# Recognizing a cyclic nucleotide-binding domain with a helical minibinder

A surface that mixes hydrophobic side chains, charges and exposed backbone poses a chemical problem: a binder must cover the nonpolar parts while compensating polar groups for the water they lose. Here that surface belongs to a cyclic nucleotide-binding domain-containing protein from Alphaproteobacteria, and the binder has 81 residues. All structures and binding effects come from computer modelling, not from measurement.

Target sequence: MMNAIDMSVFARSAGTNVTFPAGATIFRQDDLPDNMYVVQSGTIEMIINGKVVDLCGPKEAFGFLSVIDGEPRTATARAREASEVSVIDPQRFRFMVSEIPHFAEYIMSAMAHRIRGMKEAI

Starting binder: MSLEEEDKERREAFRITHSLVKRKLGRKHRSAEEFIETGFEAVKDVEDEEIRKRLENLLKNLKKQLEREKAKEKYGGKLNQ

Backbone model:
């Protein structure tokens, strides 16, 4: 069973914690792959071609597609309000998939959520 | 100490604690609660006092974070006004 509380707690300890003011861009559509993120507070907008297609709130992950497949960012991530995120680089991502129980299921759940959000925006 | 150095120390403490917990259990932990509980016991075997205190501090902070997040879900999500 996935436990989003556990995953957010481990992400805060294993990752790098960063704050963004309202309106700040975390990464842009078509940027080269880098980190994934877990929201600790606030709200992150996922934007494709200028349209908000998803919102990510506390305990939710974003930016994981590029870490998984090595492809450019599919969306822009922007802080809708002052937000804190845990930054997980690719090496830490691989560690968590291997060593933190249910982390892979947590990411799969995030992927399912993203797919449903994209379906509504198309 | 800079924020970057504190971040590096926290991440290292987490990796060390994770290794100790896994060794103590003989398997991966199953929850954050089990990780924290086993962690407090496992770090007692660390001879270096400075290292032991860092690991204990990590575990105390993890426990506080876990308790805070559980309280938020119990009240915040269900008492939305």
């Amino acid at each position: 069973m996935m436990n989003a509380i556990d995953m957010s707690v481990f992400a805060r300890s294993a990752g790098t914690n960063v704050t963004f003011p309202a309106g700040a861009t975390i990464f842009r559509q078509d940027d080269l792959p880098d980190n994934m993120y877990v929201v600790q507070s606030g709200t992150i907008e996922m934007i494709i071609n200028g349209k908000v297609v998803d919102l990510c709130g506390p305990k939710e992950a974003f930016g994981f597609l590029s870490v998984i497949d090595g492809e450019p960012r599919t969306a822009t991530a922007r802080a809708r309000e002052a937000s804190e995120v845990s930054v997980i680089d690719p090496q830490r991502f691989r560690f968590m998939v291997s060593e933190i129980p249910h982390f892979a299921e947590y990411i799969m759940s995030a992927m399912a959520h993203r797919i449903r959000g994209m379906k509504e925006a198309i | 100490m800079s924020l970057e150095e504190e971040d590096k120390e926290r991440r290292e403490a987490f990796r060390i604690t994770h290794s100790l917990v896994k060794r103590k259990l003989g398997r991966k932990h199953r929850s954050a609660e089990e990780f924290i509980e086993t962690g407090f016991e496992a770090v007692k075997d660390v001879e270096d006092e400075e290292i032991r205190k860092r690991l204990e501090n990590l575990l105390k902070n993890l426990k506080k974070q876990l308790e805070r997040e559980k309280a938020k879900e119990k009240y915040g999500g269900k008492l939305n006004q």

Each round is compared with the reference, the best design so far, beginning with this one.

## Round 1: F14I and L66E

Binder Phe14, in helix 1, rests against target Phe10, Ser13, Ala14 and Ile100; binder Leu66, in helix 3, meets target Val9. Versus the reference, the double variant is probably the far weaker binder. It cannot be placed reliably. Lost aromatic surface or a charge beside valine could each be responsible.

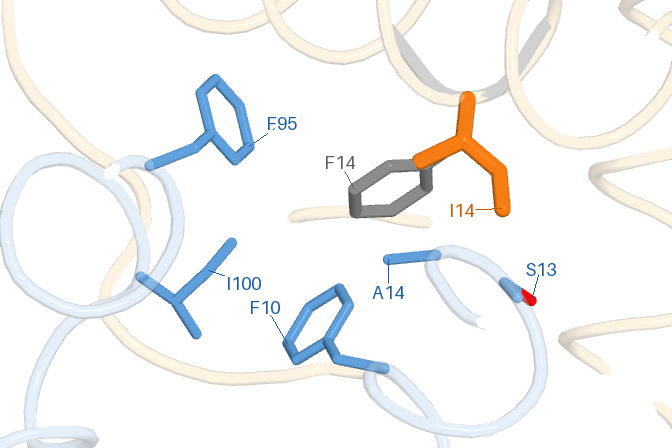
F14I overlaid on the reference pose, with the old side chain gray, the new one orange, and target residues including Phe10 and Ile100 blue. In every panel, a dashed line is a polar contact in that particular model; the text goes by what most predictions agree on, which may be fewer bonds.

## Round 2: R15D

Binder Arg15, in helix 1, only grazes target Arg92. Predicted affinity with R15D is improved, and this variant becomes the reference. Asp15 forms a salt bridge with that arginine, binder Arg11 no longer sits beside it, and binder Phe14 gains target Phe95. Replacing repulsion with attraction is the likely benefit.

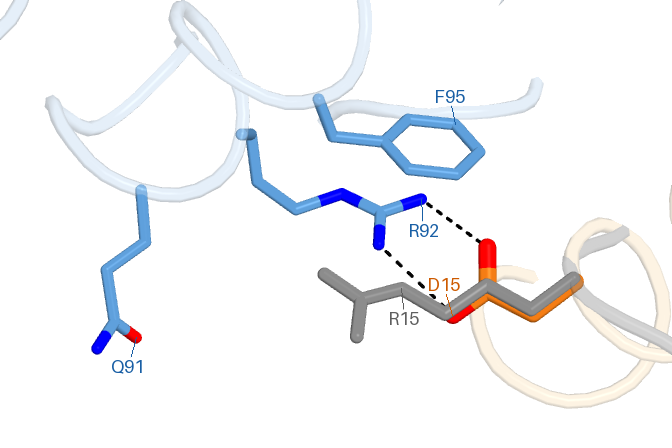
R15D beside target Gln91, Arg92 and Phe95.

## Round 3: D7R and R10E

In helix 1, binder Asp7 hydrogen-bonds to target Thr16, and binder Arg10 to the backbone of target Arg12, Ser13 and Gly15. With D7R and R10E, modelled binding suffers greatly. Arg7 touches the threonine without bonding, Glu10 has no steady partner, and binder Arg11 shifts to target Asp89 and Arg92. The dismantled hydrogen bonds probably explain the combined loss.

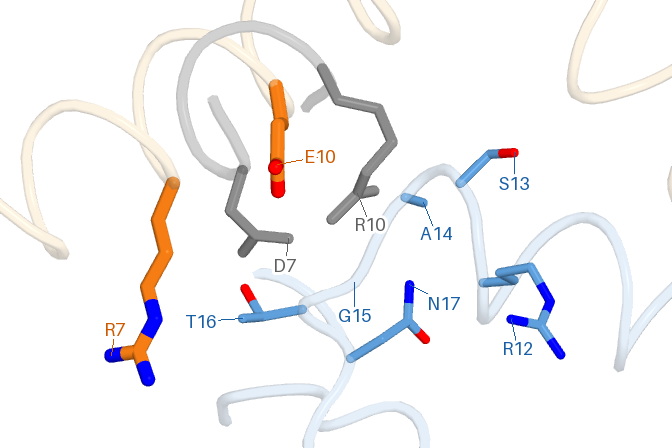
D7R and R10E with target Arg12 through Asn17.

## Round 4: K28Y

Binder Lys28, in the loop after helix 1, hydrogen-bonds to the backbone of target Ser98. In the K28Y variant, the computed interaction is greatly weakened. No dependable arrangement emerges; a bulky ring may be unable to stand in for the flexible, charged lysine.

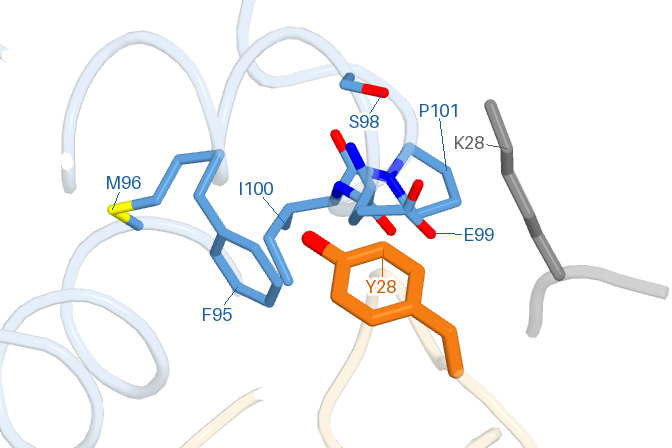
K28Y overlaid on the reference pose near target Ser98 and Glu99.

## Round 5: R11D and F14N

Binder Arg11 lies against target Ala14 and Gly15 and hydrogen-bonds to Thr16; binder Phe14 covers the patch around target Phe10 and Phe95. Against the reference, this variant is expected to bind far more weakly. Its placement is uncertain, and the effects of reversing a charge and removing a ring cannot be separated.

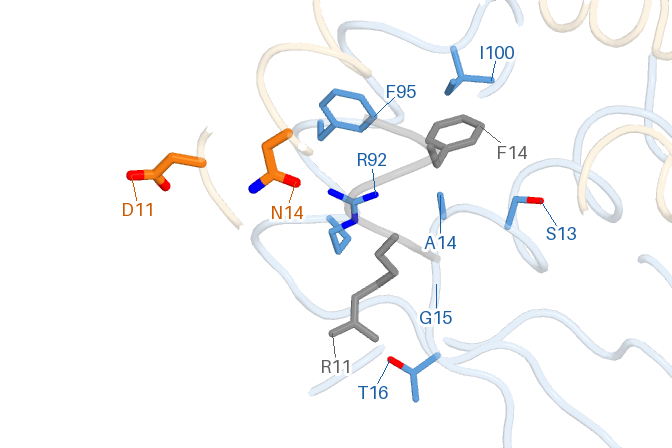
R11D and F14N overlaid on the reference pose near target Ala14, Thr16 and Phe95.

## Round 6: H29V

Binder His29, in the loop, touches target Phe10, Ile100 and Pro101. Predicted affinity with H29V is essentially unaltered, and the reference stays. Valine only brushes the target, and binder Phe14 loses target Phe95 and Ile100. New packing by binder Lys28 against target Ser98, Glu99 and Pro101 may compensate.

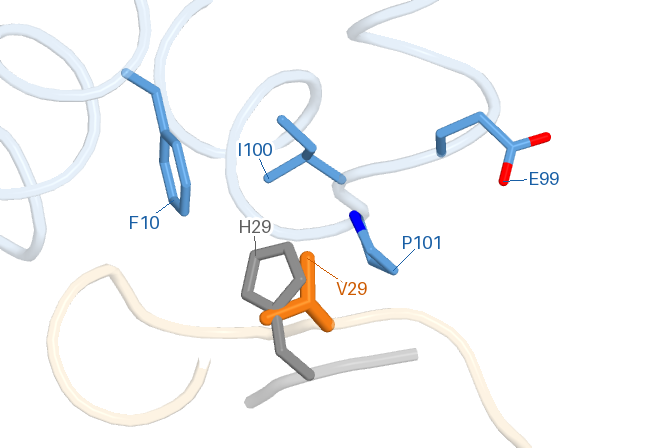
H29V with target Phe10, Glu99, Ile100 and Pro101.

## Round 7: R10L and H29I

Binder Arg10 bonds to the target backbone, while binder His29 lies on target Phe10, Ile100 and Pro101. With both swaps, modelled binding suffers. Leu10 merely touches target Ser13, and Ile29 keeps target Phe10 and Ile100. The missing backbone bonds are a plausible cause, although neither swap is tested alone.

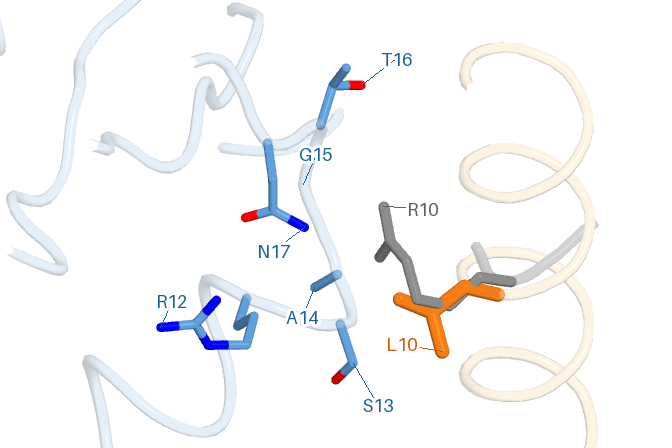
R10L with target Arg12 through Asn17.

## Round 8: E69K

Binder Glu69, in helix 3, touches target Ile5 and forms a salt bridge with target Lys59. In the E69K variant, the predicted interaction is weakened. Lys69 hydrogen-bonds to target Ser8 and Gln40, but losing the bridge and approaching the positive target Arg12 apparently cost more.

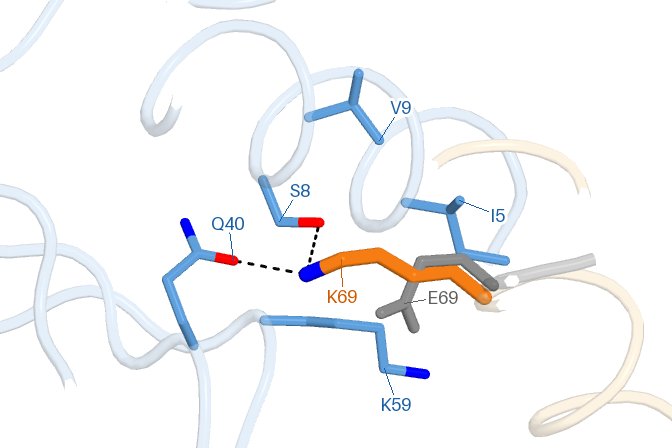
E69K with target Ile5, Ser8, Gln40 and Lys59.

## Round 9: D15N and A32T

Binder Asp15 pairs with target Arg92. Binder Ala32, in helix 2, touches target Asp6 and Phe10, its backbone bonding to the aspartate. Versus the reference, the variant is probably an equally good binder, and it is not retained. Asn15 hydrogen-bonds to target Arg92, and Thr32 to target Asp6. A neutral partner may satisfy the arginine, or the swaps may offset each other.

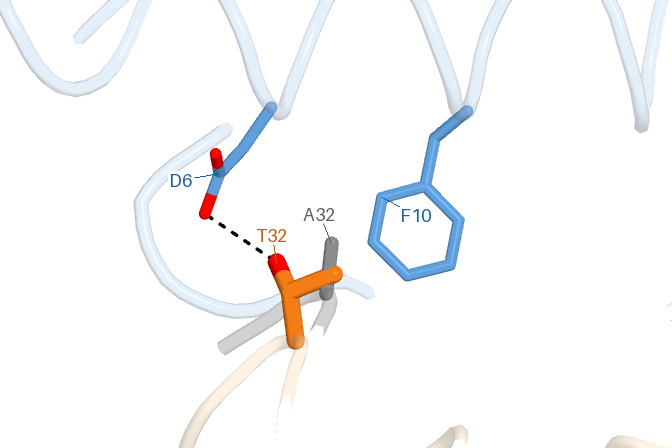
A32T with target Asp6 and Phe10.

## Round 10: D7Q and L66I

Binder Asp7 bonds to target Thr16, while binder Leu66 only skims target Ile5, Asp6 and Val9 in this reference. Predicted affinity is improved, and both swaps join R15D in the new reference. Gln7 lies along target Thr16 and Asn17, bonding to the latter's backbone, and Ile66 settles against target Val9. Longer polar reach, closer packing or both could account for the gain.

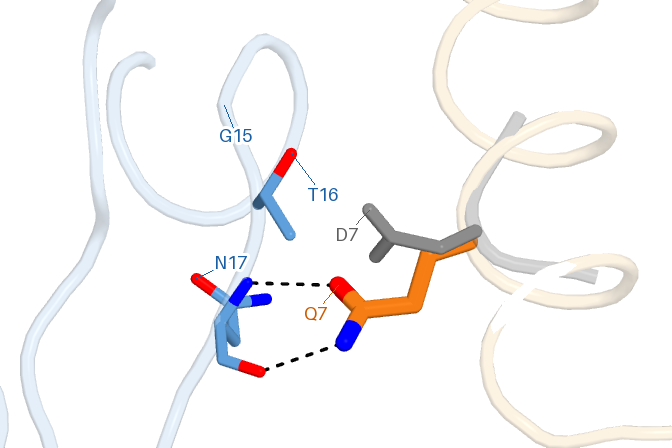
D7Q with target Gly15, Thr16 and Asn17.

## Round 11: R10Y

Binder Arg10 engages the backbone of target Arg12, Ser13 and Gly15. With R10Y, computed binding suffers severely. Tyrosine still touches Ser13 but makes none of those bonds. The end of a helix typically exposes carbonyls, which likely favor arginine's spread of donors.

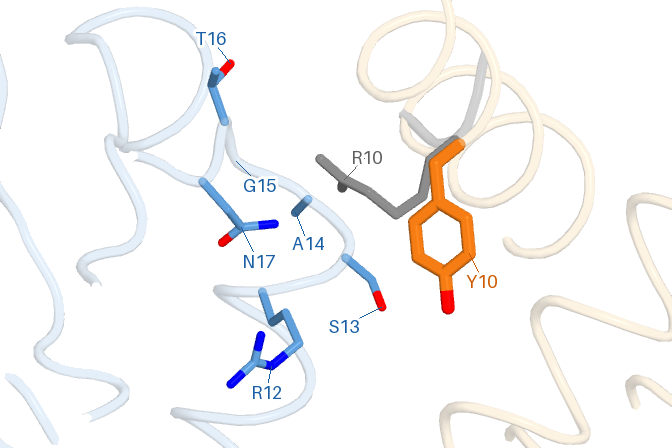
R10Y with target Arg12 through Asn17.

## Round 12: R11I

Binder Arg11 runs across target Ala14 and Gly15 to bond with Thr16. In the R11I variant, the modelled interaction is much weakened. No reliable complex results, perhaps because isoleucine offers neither the reach nor a side-chain donor.

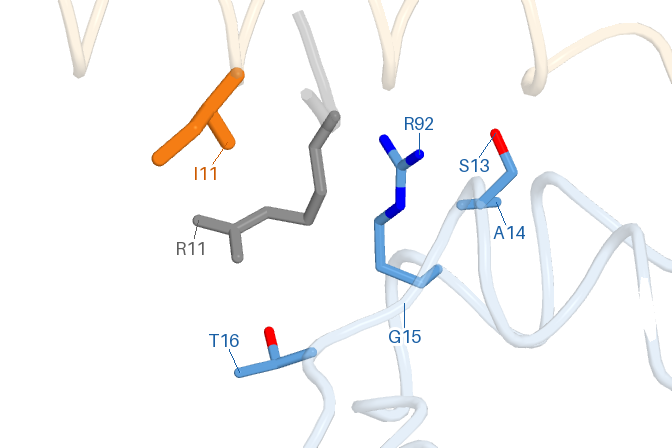
R11I overlaid on the reference pose near target Ala14, Gly15 and Thr16.

## Round 13: K28N and I66E

Binder Lys28 bonds to the backbone of target Ser98 and leans on Glu99; binder Ile66 covers target Val9. Compared with the reference, the variant is probably a much weaker binder. Its contacts are unresolved. A shorter, neutral loop residue and a carboxylate facing valine are both plausible liabilities.

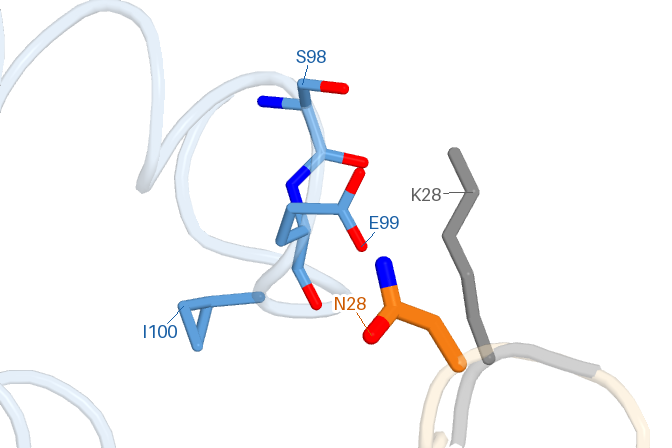
K28N overlaid on the reference pose near target Ser98, Glu99 and Ile100.

## Round 14: K28Q

Binder Lys28, the partner of target Ser98 and Glu99, becomes glutamine. Predicted affinity is badly compromised. The binder has no well-defined position, but since glutamine can also donate hydrogen bonds, lysine's charge or length seems to matter.

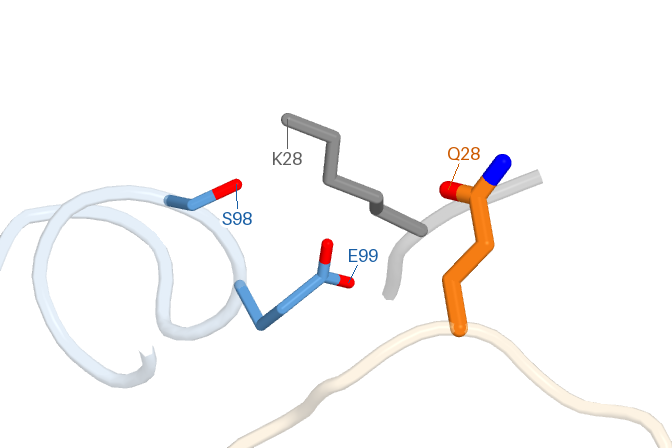
K28Q overlaid on the reference pose near target Ser98 and Glu99.

## Round 15: H29F

In the current reference, binder His29 touches target Ile100 and Pro101. With H29F, modelled binding is largely unaffected, and histidine stays. The new ring also reaches target Phe10, an added contact that brings no evident advantage.

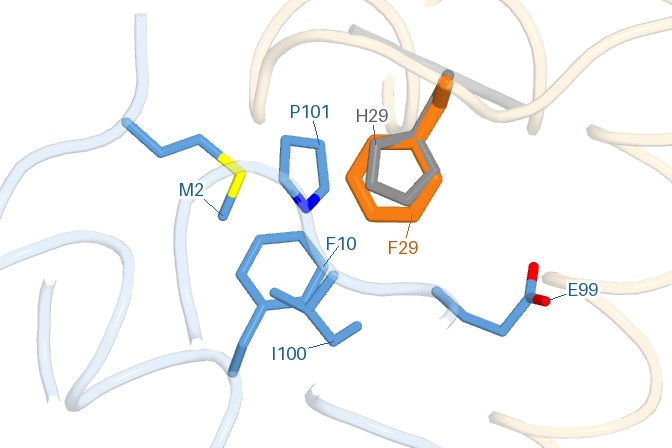
H29F with target Phe10, Ile100 and Pro101.

## Round 16: Q7V

Binder Gln7 touches target Thr16 and bonds to the backbone of Asn17. In the Q7V variant, the computed interaction is sharply weakened. Valine retains only the threonine contact, and binder Arg10 loses its bonds to target Arg12 and Ser13. Position 7 may therefore help hold its neighbor in place.

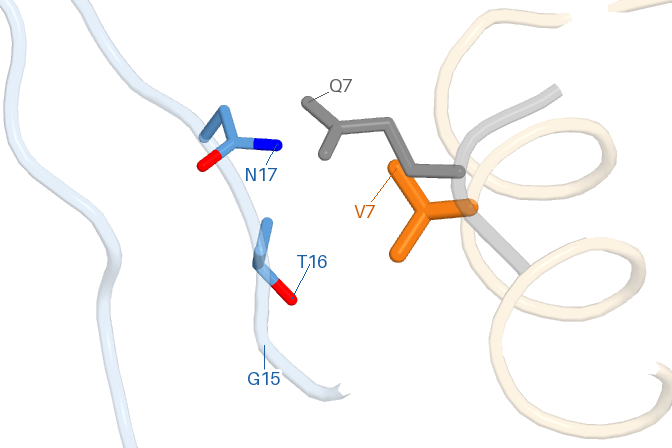
Q7V with target Gly15, Thr16 and Asn17.

## Round 17: H29P

Binder His29, resting on target Ile100 and Pro101, becomes proline. The variant probably binds about as well as the reference, which is kept. Proline makes little contact, but the backbone of binder Arg30 bonds to target His102 and binder Leu62 meets target Phe10, possibly making up the difference.

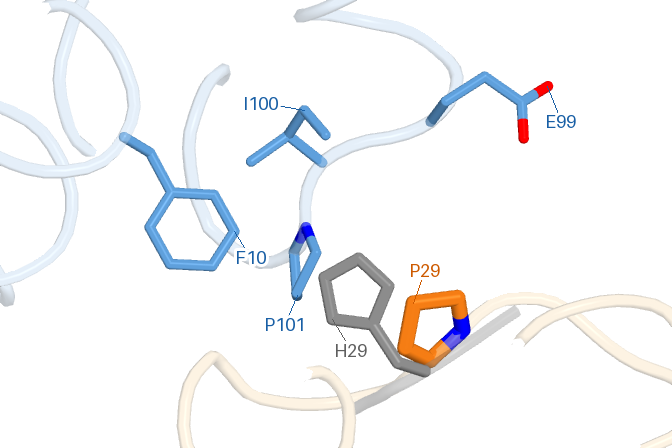
H29P with target Glu99, Ile100 and Pro101.

## Round 18: H18F

Binder His18, in helix 1, lies against target Phe95 and Glu99 and hydrogen-bonds to the glutamate. Expected affinity with H18F is severely compromised. No trustworthy geometry is available, but a nonpolar ring would presumably leave that carboxylate without one of its partners.

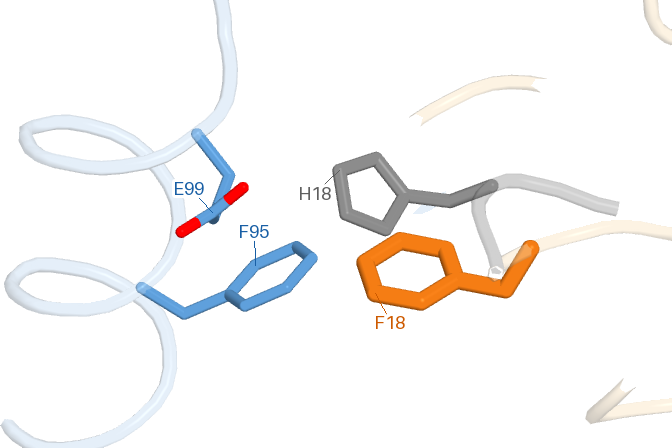
H18F overlaid on the reference pose near target Phe95 and Glu99.

## Round 19: H29M

Binder His29, beside target Ile100 and Pro101, becomes methionine. Predicted binding is about the same, so the reference stands. Met29 keeps both contacts and adds target Phe10, again suggesting that packing from this position contributes little.

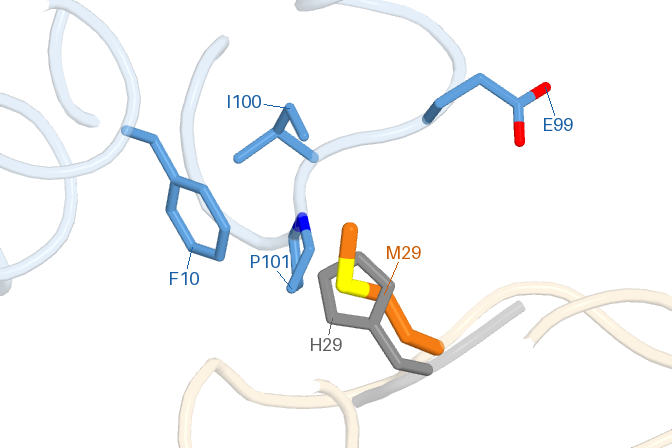
H29M with target Phe10, Ile100 and Pro101.

## What the target asks of a binder

The best design carries D7Q, R15D and L66I and is predicted to bind far better than the start, through a confidently modelled interface.

Final binder: MSLEEEQKERREAFDITHSLVKRKLGRKHRSAEEFIETGFEAVKDVEDEEIRKRLENLLKNLKKQIEREKAKEKYGGKLNQ

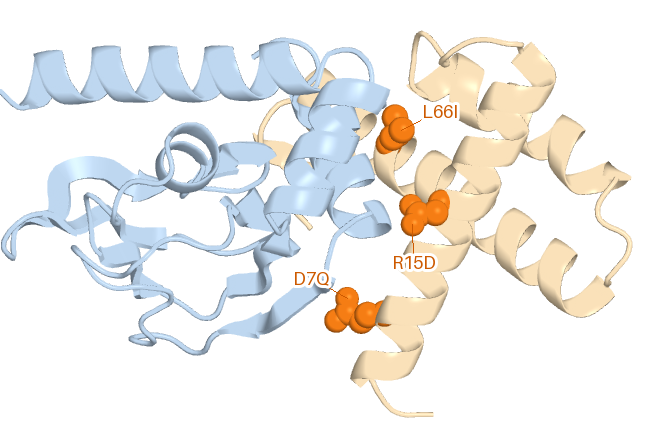
The final complex, with the target pale blue, the binder pale orange, and side chains changed from the start as orange spheres.

The predictions favor a binder whose first helix surrounds an aromatic contact with polar partners. Binder Gln7, Arg10 and Arg11 supply long, hydrogen-bonding side chains for the target stretch from Arg12 to Asn17. Binder Phe14 covers the hydrophobic patch, though it is only ever replaced alongside another residue. Binder Asp15 complements target Arg92, and binder His18 offers a polar ring to target Glu99.

Elsewhere on the binder, the predictions favor lysine at 28, a hydrophobic residue at 66 facing target Val9, and glutamate at 69 opposite target Lys59. Position 29 accepts varied side chains with little computed effect.

They disfavor replacing the hydrogen-bonding residues at binder positions 7, 10, 11 and 18 with largely hydrophobic ones, removing the lysine at 28, and setting positive charges at 15 or 69 against the target's own.